Side-chain replacements in a minibinder against a WYL domain-containing protein

Target, a WYL domain-containing protein from a Chloroflexota bacterium: MPTIRSKADYEYCLLEILRDARGRVSRVQVYRDFERRYYSSVGGEERTGSSHGGTGPPKWQRGLDDAARRLIINRKVYAPDEDSLEIV

Starting binder, 91 residues: NFYSFSEFRELVKIARENFDDLFEVIKSSEDPAIKKVYNIIEQFFKENPDASREEKIEIVLNLLSNLDDYDDIDPDEVLKLILEIYRKANQ

The site combines a helical surface of the target, running from R62 to I73, with a loop from R75 to L85, plus K7, R27 and H52. Binder helix 1 lies against the loop and the hydrophobic target residues A68, I72 and I73. Binder helices 4 and 5 face the basic target residues K7, R62, R69 and R70, with the acidic D65 and D66 among them.

Every structure and binding effect described here comes from computation, not measurement. Each mutant is built on and compared with the reference, the best design up to that point. Replacements always refer to binder residues.

1. Variant V12F, scored against the target, shows a large loss in predicted affinity. V12, in helix 1, only grazes target I73, and the phenylalanine makes fuller contact with it. However, binder R16 loses its hydrogen bond to the backbone of that same isoleucine, and binder S6 loses its backbone hydrogen bond with target D81. The ring may be too bulky to let helix 1 sit as before.

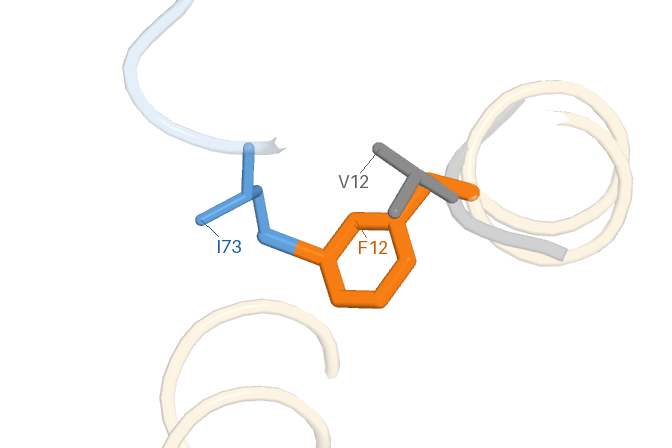
V12F beside target I73, with the old side chain in gray, the new one in orange and the target in blue. Each close-up shows one of several predicted models, with close polar atoms joined by dashes; the text goes by what most predictions agree on, which may be fewer bonds.

2. Status of F5W/R9N: predicted affinity is greatly diminished versus the reference. Both positions are in helix 1. The tryptophan keeps most of the contacts of F5, giving up target I72 and adding D65 and S84. R9 had rested against target Y78 and hydrogen-bonded to it and to the A79 backbone, whereas the shorter asparagine reaches only I72. The backbone bond between binder S6 and target D81 also goes. This mutant alone cannot show which replacement is responsible.

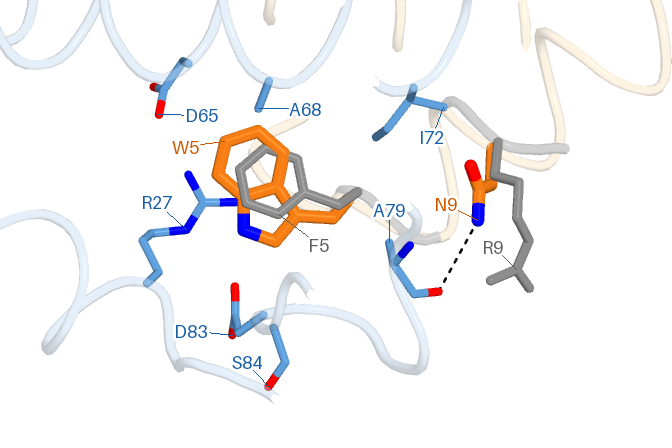
F5W/R9N with target R27, D65, A68, I72, A79, D83 and S84.

3. In this binder, F5W alone is predicted to boost binding. Like the phenylalanine, W5 touches target R27, A68, D83 and L85 and shares a backbone hydrogen bond with E82. It leaves I72 but extends to D65, R69 and S84, so the larger indole probably fills this pocket between helix and loop more completely. The gain comes despite the loss of a salt bridge from binder D74 to target R62, and it points to R9N as the harmful part of mutant 2. F5W becomes the reference.

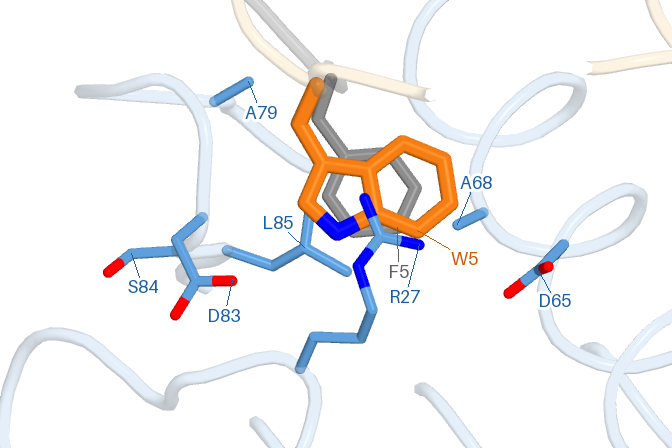
F5W among target R27, D65, A68, A79, D83, S84 and L85.

4. Variant D69E/D71S behaves in the model as a severely compromised binder. In helix 4, E69 keeps the salt bridge that D69 made with target K7 and lies more closely against the lysine. Position 71, in the following loop, is at the fringe of the interface with either side chain. Binder D68 loses its backbone hydrogen bond to target D66, and binder D74 loses contact with target H52. These modest changes do not readily explain so large a drop.

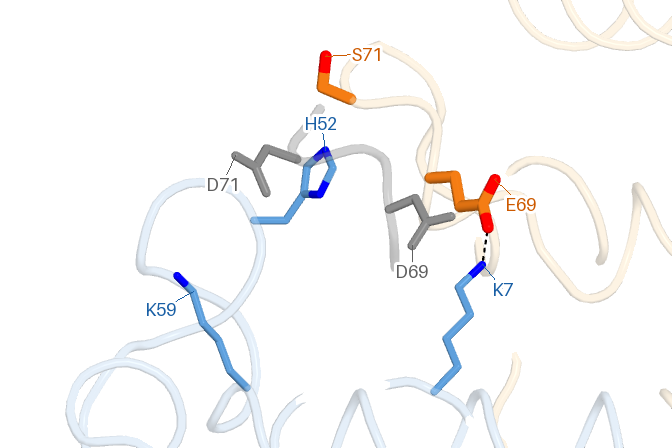
D69E/D71S with target K7, H52 and K59.

5. The W5A/D76Q variant's affinity for the target is estimated to be far lower than that of the reference. The complex cannot be placed reliably, so there are no new contacts to interpret. Alanine removes the ring that filled the pocket, and glutamine removes the charge with which D76, in helix 5, paired with target R69. Losing the ring is a plausible main cause, but the two replacements are not separated.

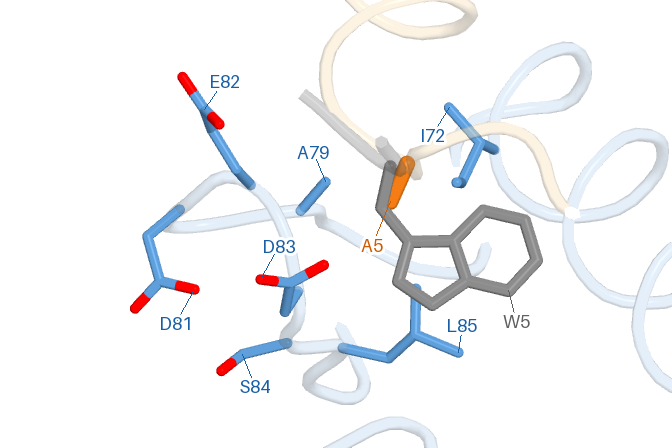
W5A with target I72, A79 and D81 to L85.

6. Variant R9K/L67M, scored against the target, gives a steep fall in computed affinity. K9 still bonds to the backbone of target A79 but no longer touches Y78. In helix 4, M67 keeps the backbone hydrogen bond to target D66 and adds one to R62. Binder S6 loses its hold on target D81 and E82. As in mutant 2, replacing R9 coincides with losing Y78, which suggests that the arginine's reach and flat guanidinium group matter beyond its charge. An effect of L67M cannot be excluded.

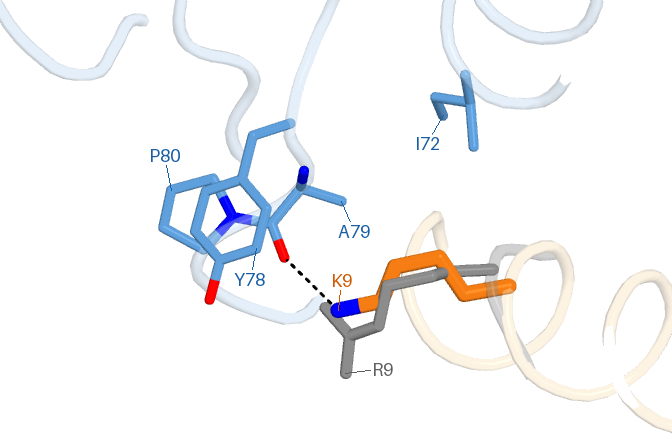
R9K with target I72, Y78, A79 and P80.

7. Status of S6H: modelled affinity drops far below the reference. S6 sits early in helix 1, tight against the target loop, where it makes a backbone-to-backbone hydrogen bond with D81 and also bonds to the E82 backbone. Histidine still touches D81 but makes neither bond, probably because its ring holds the two chains apart. The salt bridge from binder D74 to target R62 returns without making up the loss.

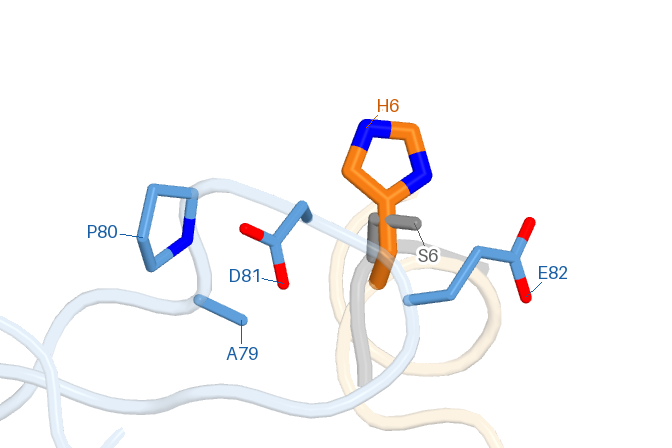
S6H beside target A79, P80, D81 and E82.

8. In this binder, L79I is expected to reduce binding. Both leucine and isoleucine at this helix 5 position lie against target R69, while binder Y3 trades its contact with the side of target R27 for one with R69. The contacts offer little explanation. The β-branched isoleucine may simply suit the helix or its packing less well.

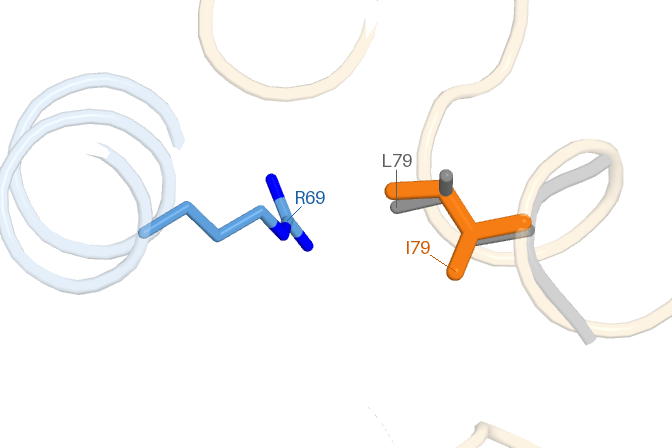
L79I beside target R69.

9. Variant R16V is predicted to behave as a badly weakened binder. R16, in helix 1, donates a hydrogen bond to the backbone of target I73, although this brings it near the positive R75. Valine can neither reach nor donate, and it has no lasting contact with the target. The binder settles in a different position, with its N1 and F2 picking up target E82 and R27 while Y3 and S4 let go of them. The bond to I73 seems worth more than relief from charge repulsion.

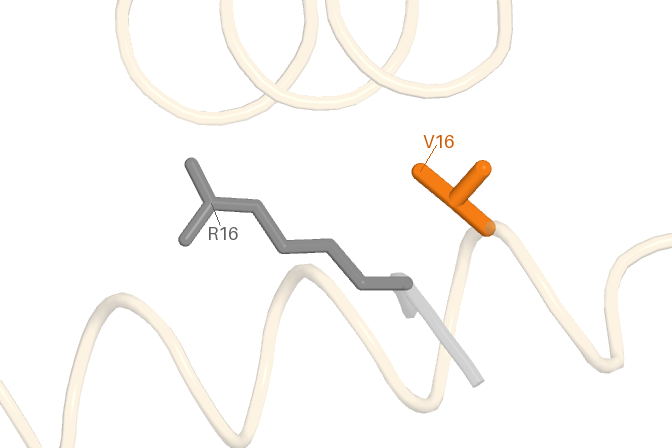
R16V, with the previous binder superposed on the new pose and no target residue near enough to draw.

10. The S4R/L64Q variant's affinity is estimated to be much lower than that of the reference. R4, in the N-terminal loop, adds a salt bridge to the contact that S4 had with target E82. In helix 4, L64 only brushed target R69, whereas Q64 presses against both D66 and R69. Meanwhile binder S6 loses its backbone bond and its contact with target D81. Both new side chains engage the target more, yet the pair is unfavorable, and the cost cannot be assigned from this mutant.

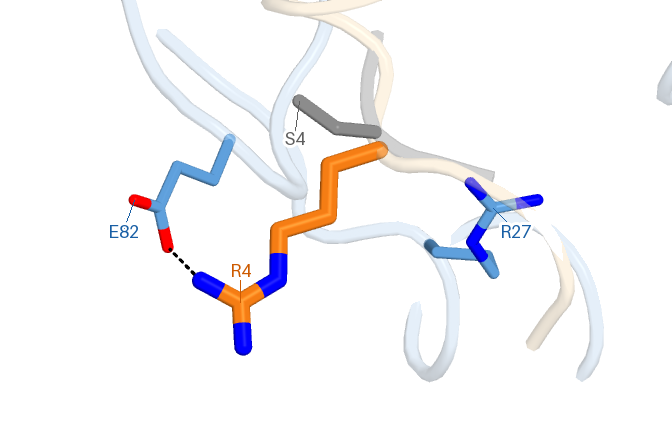
S4R with target R27 and E82.

11. Variant S65G/D68G, scored against the target, shows a gain in predicted affinity. Both positions are in helix 4. S65 lay against target R69 and R70, and D68 against R62 and D66, each with a backbone hydrogen bond. The glycines touch this surface only lightly, while binder N66 gains contact with the side of target R70. Removing D68 takes a negative charge away from target D66, and losing both side chains may relieve crowding. Neither replacement is tested alone, so the credit belongs to the pair. The reference is now F5W/S65G/D68G.

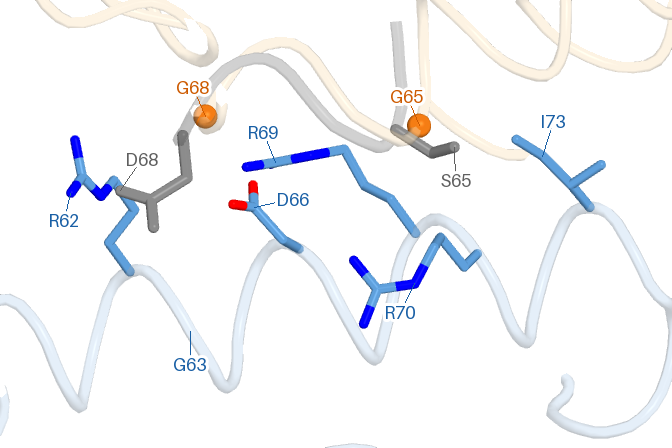
S65G/D68G facing target R62, G63, D66, R69, R70 and I73.

12. Status of L64D: computed affinity is sharply diminished versus the reference. Where leucine hardly met the target, aspartate forms salt bridges with R62 and R69, but it also lies against the acidic D66. Binder N66 loses target R70, and binder S6 loses its backbone bond with target D81. With so little target contact, L64 may serve mainly in the binder's own hydrophobic packing, which a charged group would disturb.

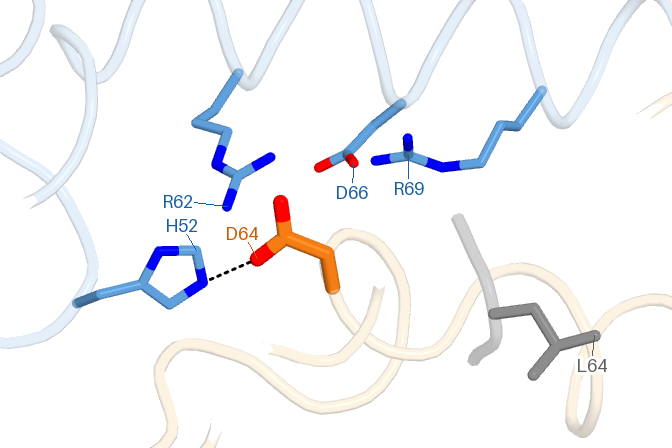
L64D with target H52, R62, D66 and R69, the previous binder superposed on the new pose.

13. In this binder, S6A is predicted to leave binding essentially unaltered. Alanine gives up the hydrogen bond to the backbone of target E82 but keeps both the contact and the backbone bond with D81. Taken with S6H, this suggests that position 6 needs a small side chain more than it needs a hydroxyl. The reference keeps S6.

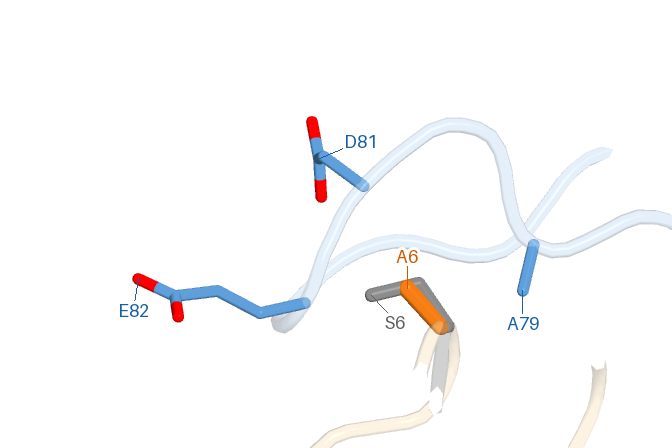
S6A beside target A79, D81 and E82.

14. Variant L64Q behaves computationally as a much poorer binder. The glutamine contacts target R62 and D66, and binder D69 gains a salt bridge with R62. As with L64D, however, the hydrogen bonds from binder S6 to target D81 and from binder N66 to target R70 disappear. Since a neutral amide also fares badly, loss of the hydrophobic leucine is a better common explanation than charge repulsion. L64Q could also account for mutant 10, leaving the effect of S4R unknown.

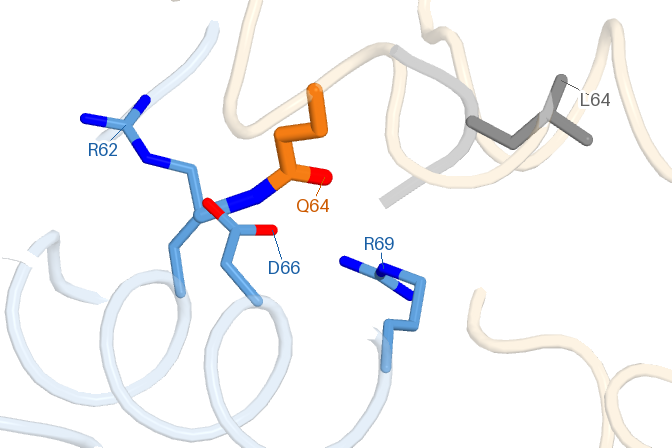
L64Q with target R62, D66 and R69, the previous binder superposed on the new pose.

15. The L61M/N66P variant's affinity is estimated to fall far short of the reference. Position 61, in helix 4, only skims target I73 as either leucine or methionine. N66 hydrogen-bonds to target K7 and R70, whereas proline keeps no stable contact and, lacking a backbone NH, may distort the helix. Target R69 also passes from binder L79 to P75. N66P is the likelier cause, although it is not isolated.

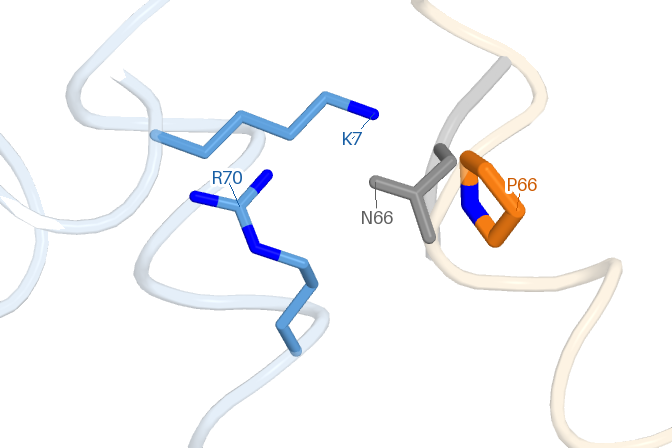
N66P with target K7 and R70.

16. Variant R16K, scored against the target, shows no appreciable change in predicted affinity. Lysine keeps the hydrogen bond to the backbone of target I73 and, like arginine, sits near R75. Together with R16V, this suggests that the position needs a long hydrogen-bond donor, with either basic residue sufficient. The reference keeps R16.

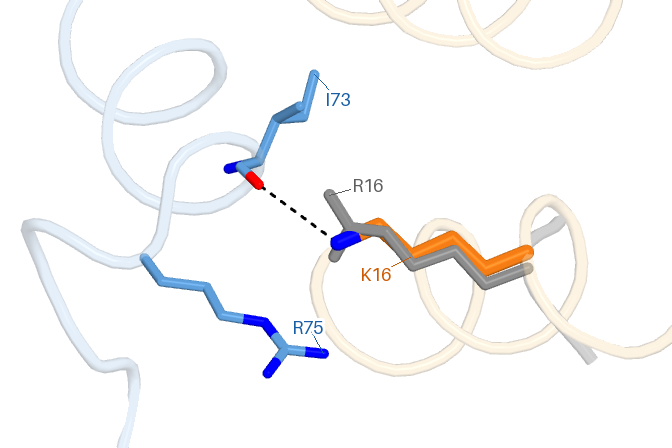
R16K beside target I73 and R75.

The best design is mutant 11, carrying F5W/S65G/D68G. It is predicted to bind far better than the starting binder, and its interface is modelled with confidence.

Final binder: NFYSWSEFRELVKIARENFDDLFEVIKSSEDPAIKKVYNIIEQFFKENPDASREEKIEIVLNLLGNLGDYDDIDPDEVLKLILEIYRKANQ

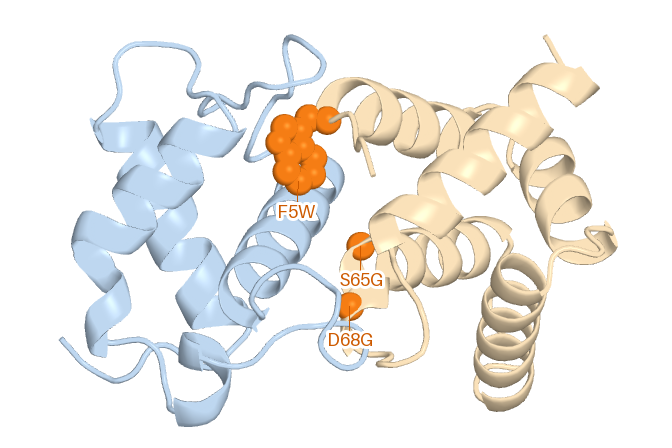
The whole final complex, with the target in pale blue, the binder in pale orange and the side chains that differ from the start as orange spheres.

For this target, the predictions favor an interface anchored by binder helix 1. Position 5 takes a large aromatic, with tryptophan preferred over phenylalanine, in the pocket lined by target R27, D65, A68, D83 and L85. Position 6 should be small, serine or alanine, so that its backbone can bond with target D81. Arginine appears best at position 9 for target Y78 and A79, and either arginine or lysine at position 16 reaches the backbone of target I73. Binder F8, which is never varied, covers target R69, I72 and I73, and beside it valine is favored over a bulky ring at position 12.

On helices 4 and 5, the predictions favor the glycine pair at 65 and 68 and leucine at 64 and 79. The best design also retains N66 for target K7 and R70, D69 for target K7 and D76 for target R69, though these are changed only alongside other replacements. The features to avoid are bulk at 6 and 12, short side chains at 9 and 16, polar residues at 64 and probably proline at 66. An added salt bridge is not enough in itself: in these models, every mutant that gains one while losing the backbone bond to target D81 has much lower predicted affinity.